The target was 4-carboxymuconolactone decarboxylase from Deinococcus.

Target sequence: MSEQLERGKRKRAQVMGQEYVDRAFSGDPEAFGADYQRFLTEYAWGAAWGRGNLTDRERHMVTLGILAALGRERELEGHVRATRNTGVSARDLSDVLHQVAIYAGVPAGLSGFTIAKRVLEEQE

Starting antibody Fv, numbered sequentially along each chain: VH: EVQLVESGGGLVQPGGSLRLSCAASGFDLEYVYIHWVRQSPGKGLEWVARISLVFGSIRYADSVKGRFTISADTSKNTAYLQMNSLRAEDTAIYYCSRQDIDPGSGMQYWGQGTLVTVSS VL: DIQMTQSPILLSASVGDRVTITCRASQDIDGFDAWYQQRTNGSPRLLIYSSNKLQSGVPSRFSGSRSGTDFTLTISSLQPEDIADYYCQQSRKFPLTFGAGTKVEIK

The predicted pose of the binder on its target:
Amino acid sequence: MSEQLERGKRKRAQVMGQEYVDRAFSGDPEAFGADYQRFLTEYAWGAAWGRGNLTDRERHMVTLGILAALGRERELEGHVRATRNTGVSARDLSDVLHQVAIYAGVPAGLSGFTIAKRVLEEQE
Amino acid sequence: EVQLVESGGGLVQPGGSLRLSCAASGFDLEYVYIHWVRQSPGKGLEWVARISLVFGSIRYADSVKGRFTISADTSKNTAYLQMNSLRAEDTAIYYCSRQDIDPGSGMQYWGQGTLVTVSS
Amino acid sequence: DIQMTQSPILLSASVGDRVTITCRASQDIDGFDAWYQQRTNGSPRLLIYSSNKLQSGVPSRFSGSRSGTDFTLTISSLQPEDIADYYCQQSRKFPLTFGAGTKVEIK
């Protein structure tokens, strides 16, 4: 349990940034939702992201496609910001969103482009 | 090899026009920021304009809004700065530069610059 | 507009000296600062971006740091080829703005 949690914390920091780990674990460990953050960190980051066959870049592109297709806009925003850590370029992201447009619908692709533009060009 | 080469500078009278070109090689213009930055003894380095083709976004410094137009032609891999209603204070060396699309990145590549002199 | 106030204007030092140039932003720029070198008759060259990240191909004697709205460029051991003008820049808000520059020369 603690070994998978620590692997998850490291992977989460590598992909999303240390501030995500800090925010998830800085509060009361018995607060509502603290147990879910441990679960998320262990299984999403320690287990799924800890698999070795896909690179972090490749896995991130899959993740971005799923989030865009499902309309998970808050999560997509954070993950677009995280592309600087995984090496997903703006060109890569455009291809992902074109794929989303074909297999999940043009509106999902358009919403994804709107978020990508806002996040990648965020100033002020 | 990434290169940017500016051209089109010269001597022009106040109120005149010039069009600067920034010929790019070694990369695709669509997925980068292209900036124009000018340099003069009185004002140092001054950002002029930015274009992003993939997002269709263009920004100008207030001092040039309405007079200058940034554009690009992907078929020629070239960016442009159309300068109209030129003033003496527009006299400068004009650089184009490339920045990766990430606001935390810097302007990684610069051309050699082209001199614009606005004088009677 | 965000003003970038750079000091000193002129810096004279000996080869081997530790050199520090300071820039202050008029408001928080969230680490969206960069440093450029410009040699005589040359174009600007990116040294440091995002406050403390070294651009590829730049010697490791160059480093950057941030404390609030204060940013520094440090050359740990000044070399003759480091004679140049140095500029800070912010990219947090439009218009993008540069410091007035620091001329570095060898005594």
């Amino acid at each position: 349990m603690s070994e998978q949690l620590e692997r998850g914390k490291r992977k989460r920091a590598q992909v999303m940034g240390q501030e995500y780990v800090d925010r998830a674990f800085s509060g009361d460990p018995e607060a509502f939702g603290a147990d879910y953050q441990r679960f998320l960190t262990e299984y999403a980051w320690g287990a799924a992201w800890g698999r070795g066959n896909l690179t972090d870049r490749e896995r991130h592109m899959v993740t971005l496609g799923i989030l865009a297709a499902l309309g998970r806009e808050r999560e997509l925003e954070g993950h677009v910001r995280a592309t600087r850590n995984t090496g997903v370029s703006a060109r890569d992201l455009s291809d992902v969103l074109h794929q989303v447009a074909i297999y999940a619908g043009v509106p999902a692709g358009l919403s994804g482009f709107t978020i990508a533009k806002r996040v990648l060009e965020e100033q002020e | 090899e990434v290169q940017l080469v500016e051209s089109g500078g010269g001597l022009v009278q106040p109120g005149g026009s010039l069009r600067l070109s920034c010929a790019a090689s070694g990369f695709d213009l669509e997925y980068v920021y292209i900036h124009w930055v000018r340099q003069s003894p009185g004002k140092g380095l001054e950002w002029v304009a930015r274009i992003s083709l993939v997002f269709g976004s263009i920004r100008y410094a207030d001092s040039v809004k309405g007079r200058f137009t940034i554009s690009a032609d992907t078929s020629k891999n070239t960016a442009y700065l159309q300068m109209n209603s030129l003033r003496a204070e527009d006299t400068a060396i004009y650089y184009c530069s490339r920045q990766d699309i990430d606001p935390g990145s810097g302007m990684q590549y610069w051309g050699q610059g082209t001199l614009v002199t606005v004088s009677s | 507009d965000i003003q970038m106030t750079q000091s000193p204007i002129l810096l004279s030092a000996s080869v081997g000296d530790r050199v520090t140039i300071t820039c202050r932003a008029s408001q928080d720029i969230d680490g969206f600062d960069a440093w450029y070198q410009q040699r005589t008759n040359g174009s600007p060259r990116l040294l440091i971006y995002s406050s403390n990240k070294l651009q590829s191909g730049v010697p490791s004697r160059f480093s950057g740091s941030r404390s609030g709205t204060d940013f520094t460029l440090t050359i740990s051991s000044l070399q003759p080829e480091d004679i140049a003008d140095y500029y800070c820049q912010q990219s947090r808000k439009f218009p993008l703005t540069f410091g007035a520059g620091t001329k570095v020369e060898i005594k």

All structures and binding effects described here were computed, and none were measured.

In the first round, incorporating heavy-chain Y33H, R50T, S52K and F55Y was predicted to reduce affinity sharply, so the starting design was kept. No reliable pose emerged. The original residues had all touched target E121, and losing the R50 salt bridge to that carboxylate may have contributed.

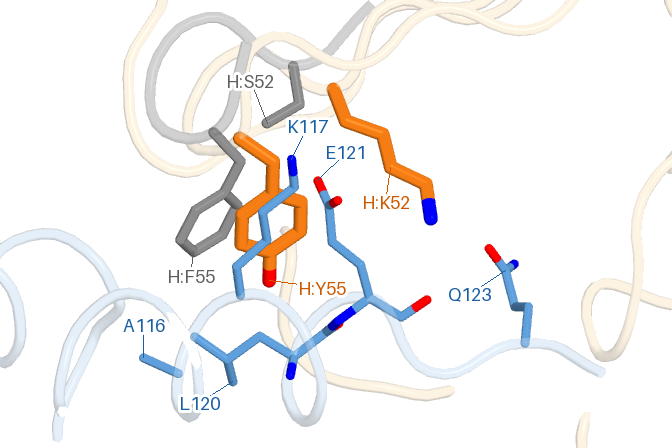
Heavy-chain F55Y and S52K are overlaid on the earlier pose near target K117, L120 and E121, with old side chains gray, new ones orange and target residues blue. The close-ups each come from a single predicted structure, whose polar contacts are dashed; the text goes by what most predictions agree on, which may be fewer bonds.

The variant with heavy-chain Y33N and F55D and light-chain S91D looked, in the model, like a far worse binder than the starting design. Its placement was uncertain. F55, in CDR-H2, had lain against target K117, L120 and E121, a surface probably ill suited to a short, charged aspartate.

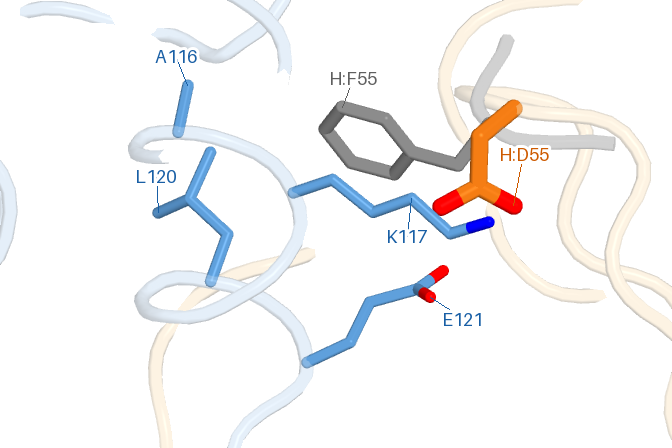
Heavy-chain F55D is overlaid on the earlier pose beside target K117, L120 and E121.

For heavy-chain Y31V, Y33W and P103L with light-chain S91G, the prediction was a large loss of affinity. Valine could not reproduce the hydrogen bond from Y31 to target S94, but without a dependable pose the cause remained open.

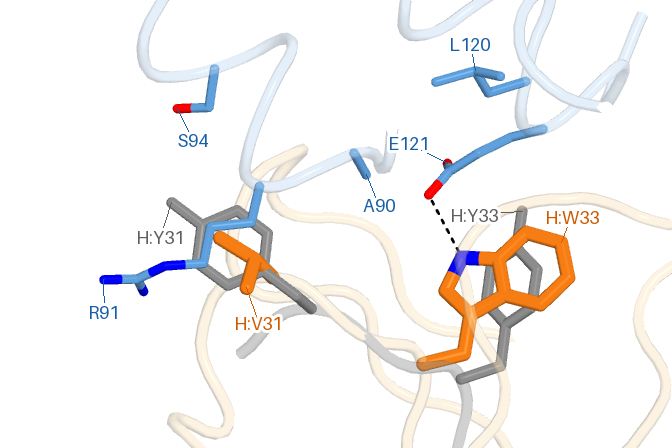
Heavy-chain Y31V and Y33W are shown with target A90, R91, S94, L120 and E121.

After heavy-chain F55A and S57D and light-chain K93E, modelled binding moved steeply downward, and the pose was again unresolved. S57 had hydrogen-bonded to target E121 and K93 had rested against target E124, so both new carboxylates risked repulsion. Alanine also removed the ring at heavy-chain 55.

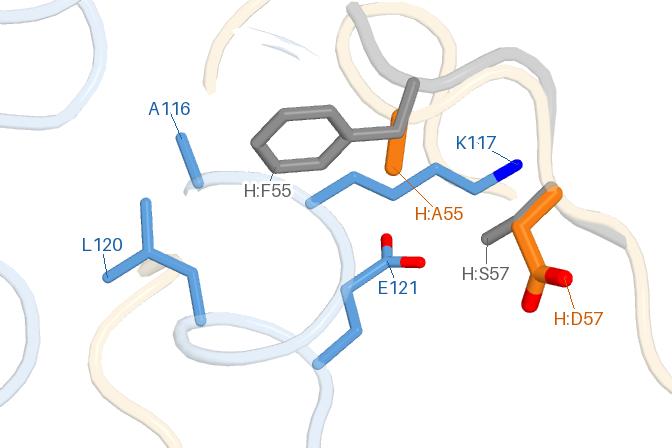
Heavy-chain F55A and S57D are overlaid on the earlier pose near target K117, L120 and E121.

With heavy-chain Y33F and P103I and light-chain F94L, the antibody was expected to associate about as readily as the starting design, which stayed in place. I103, in CDR-H3, packed against target R81, R84, V119 and L120, whereas proline had touched target Q123. However, F33 lacked the hydroxyl that had bonded to the target L120 backbone, and L94 lost contact with target Q123. Gains and losses may have cancelled.

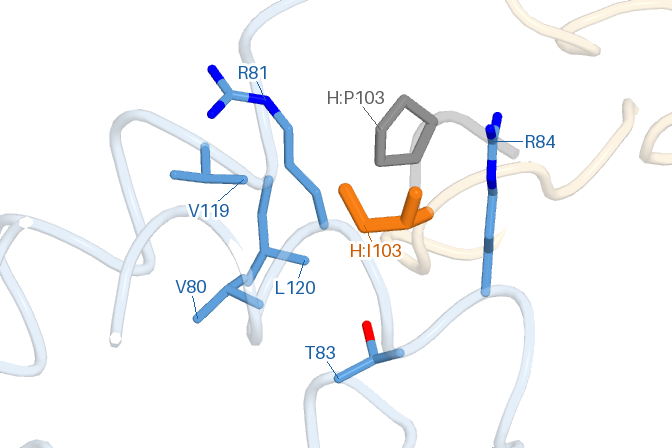
Heavy-chain P103I is shown near target R81, R84, V119 and L120, with the old binder laid onto the new pose.

Incorporating heavy-chain S57K, R59T and D102N with light-chain S91H was predicted to reduce affinity. K57 traded a hydrogen bond to target E121 for a salt bridge to target E124, and N102 left target R84 for V88 and S89. Heavy-chain Y33 and S52 also lost contacts with target E121, suggesting that the new interactions poorly repaid a looser hold there.

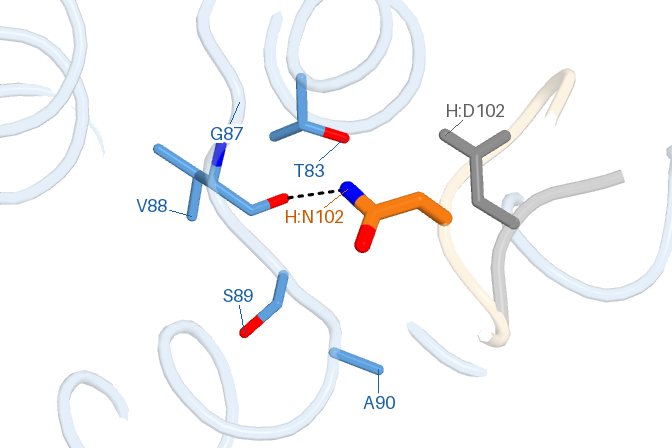
Heavy-chain D102N is shown near target V88 and S89, with the old binder laid onto the new pose.

The variant carrying heavy-chain S57N and light-chain S91R and K93H appeared, by computation, a much poorer binder than the starting design. The two serines had hydrogen-bonded to target E121 and Q123, respectively. Larger residues might have crowded these sites, though no trustworthy pose was available to confirm it.

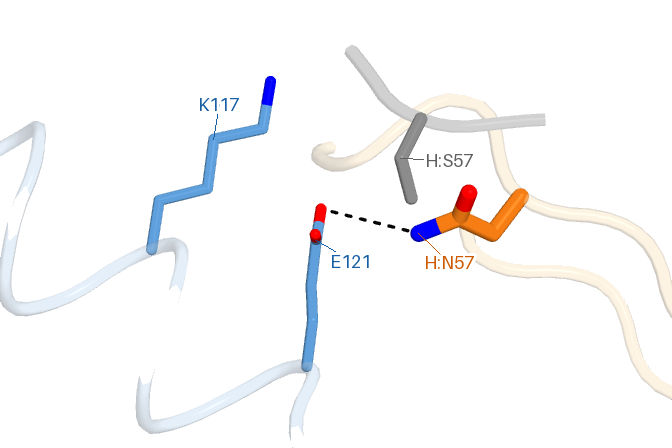
Heavy-chain S57N is shown with target K117 and E121.

For heavy-chain D28P, R50K and S52G with light-chain F32W, the computed outcome was a heavy loss of affinity, with no settled pose. Proline removed the charge that had paired D28 with target R91, while lysine offered target E121 fewer hydrogen-bonding options than arginine. The individual effects could not be separated.

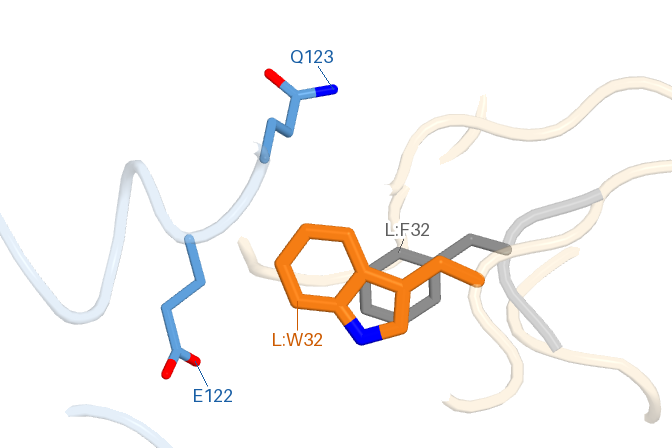
Light-chain F32W is shown with target E122 and Q123.

Following heavy-chain Y31D, D102L and P103Y, predicted binding moved upward, and this variant became the best design so far. In CDR-H1, D31 replaced tyrosine's contacts around target A90, R91 and S94 with packing and a salt bridge at R91, which heavy-chain E30 now also engaged. L102 gave up a salt bridge to target R84 but still packed against it. Y103 covered target R81, R84 and V119 and bonded to R84 through its backbone. Arginine has an aliphatic stem and a flat head, which plausibly suited leucine and an aromatic ring.

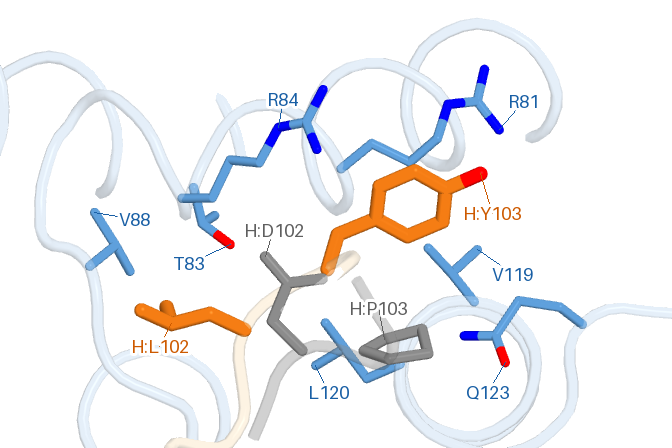
Heavy-chain P103Y and D102L are shown near target R81, R84 and V119, with the old binder laid onto the new pose.

Given heavy-chain Y33N and R59N and light-chain R92K, the antibody was expected to associate far less readily than the best design so far. N33 held neither target L120 nor E121, and K92 only grazed target Q123, where arginine had packed. Salt bridges from heavy-chain D28 and E30 to target R91 also disappeared. The ring at heavy-chain 33 may have helped seat the neighbouring residues.

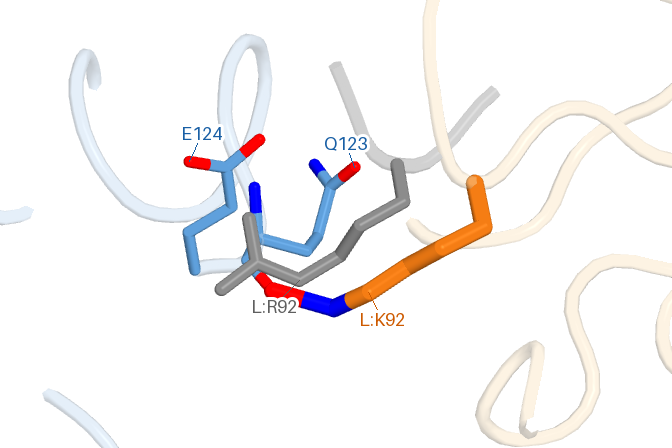
Light-chain R92K is shown with target Q123 and E124.

Incorporating heavy-chain D28T, E30D and Y33F was predicted to boost affinity, and all were carried forward. T28 hydrogen-bonded to target R91 in place of a salt bridge, and D30 kept the ionic pairing, while heavy-chain D31 switched to the R91 backbone. F33 lost the bond to target L120 but still packed on target E121. The hydroxyl therefore seemed dispensable, although Y33F had earlier appeared in a neutral combination and could not be credited alone.

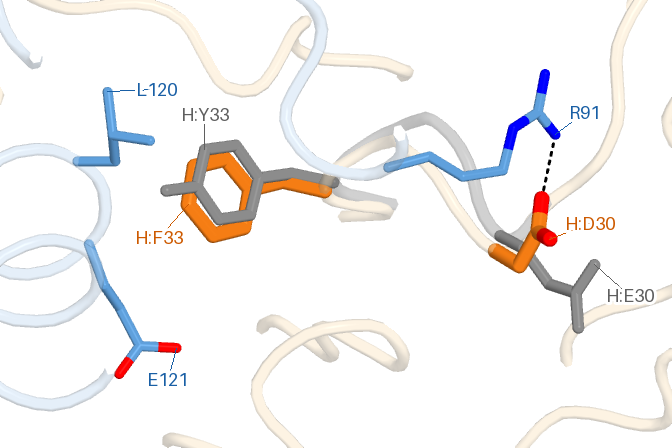
Heavy-chain Y33F and E30D are shown with target R91, L120 and E121.

The heavy-chain D31Y, L102D and Y103T variant looked, in the prediction, like a far weaker binder than the best design so far. The pose shifted. Y31 packed on target A90 and R91 without aspartate's hydrogen bonds, and D102 and T103 only brushed target R84. Losing the broad cover that Y103 had given target R81, V119 and Q123 was a likely contributor.

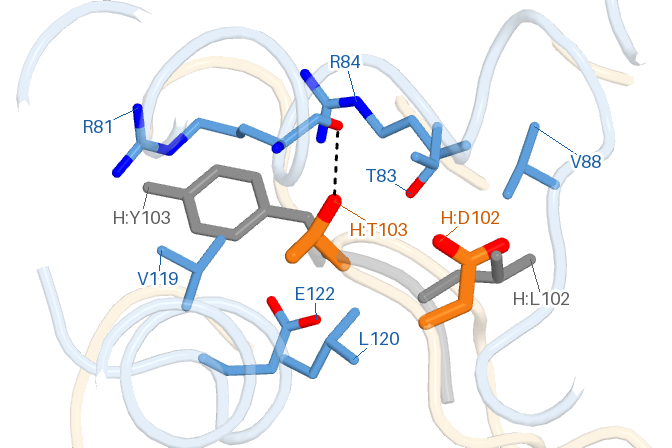
Heavy-chain Y103T and L102D are shown with target R81, R84 and V119.

For heavy-chain S52A, S57T and I101V with light-chain F94L, the forecast was a gain of affinity, making this the best design so far. T57 kept serine's hydrogen bond to target E121 and added packing, plausibly through its methyl group. V101 preserved contact with target A90 and L120, while A52 and L94, like their predecessors, touched little or nothing. Light-chain R92 gained a bond to the target E122 backbone. No single substitution was isolated as the cause.

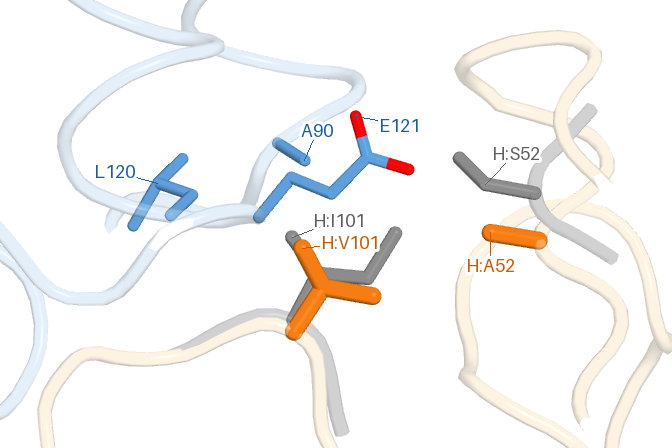
Heavy-chain I101V and S52A are shown with target A90, L120 and E121.

After heavy-chain D31T and L102Y and light-chain R92D, computed binding fell sharply, and no credible pose was found. The substitutions removed a carboxylate beside target R91, added bulk against target R84 and placed negative charge near target E122. Any of these could have been responsible.

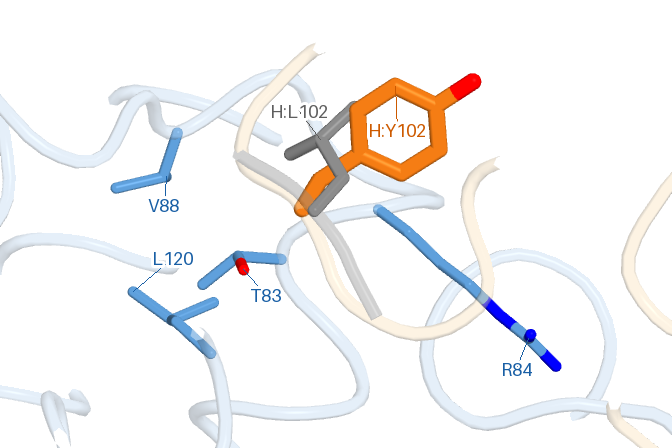
Heavy-chain L102Y is shown with target T83, R84, V88 and L120.

The best design overall came from the thirteenth round, with a confidently modelled interface and predicted binding far better than at the start. It carried heavy-chain D28T, E30D, Y31D, Y33F, S52A, S57T, I101V, D102L and P103Y, and light-chain F94L.

Final sequence: VH: EVQLVESGGGLVQPGGSLRLSCAASGFTLDDVFIHWVRQSPGKGLEWVARIALVFGTIRYADSVKGRFTISADTSKNTAYLQMNSLRAEDTAIYYCSRQDVLYGSGMQYWGQGTLVTVSS VL: DIQMTQSPILLSASVGDRVTITCRASQDIDGFDAWYQQRTNGSPRLLIYSSNKLQSGVPSRFSGSRSGTDFTLTISSLQPEDIADYYCQQSRKLPLTFGAGTKVEIK

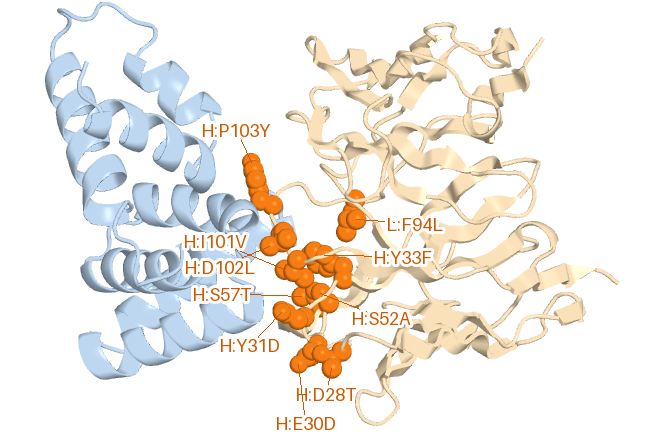
The final complex is shown with the target pale blue, the binder pale orange and side chains that differ from the start as orange spheres.

The predictions favored an interface carried mainly by the heavy chain. Target R91 was best served by aspartates at heavy-chain 30 and 31. Target R81, R84 and V119 suited packing, with heavy-chain L102 against R84 and the large Y103 ring across the patch, while heavy-chain V101 covered target A90 and L120. Target E121 was held by phenyl rings at heavy-chain 33 and 55, a salt bridge from heavy-chain R50 and a small hydroxyl-bearing residue at heavy-chain 57. Arginines at heavy-chain 59 and light-chain 92 complemented target E122.

The predictions disfavored variants that replaced heavy-chain R50 or F55, put anything but phenylalanine or tyrosine at heavy-chain 33, shrank heavy-chain Y103, or brought acidic residues toward the target's E121–E124 stretch. Because substitutions always came in groups, these preferences were inferences from combinations.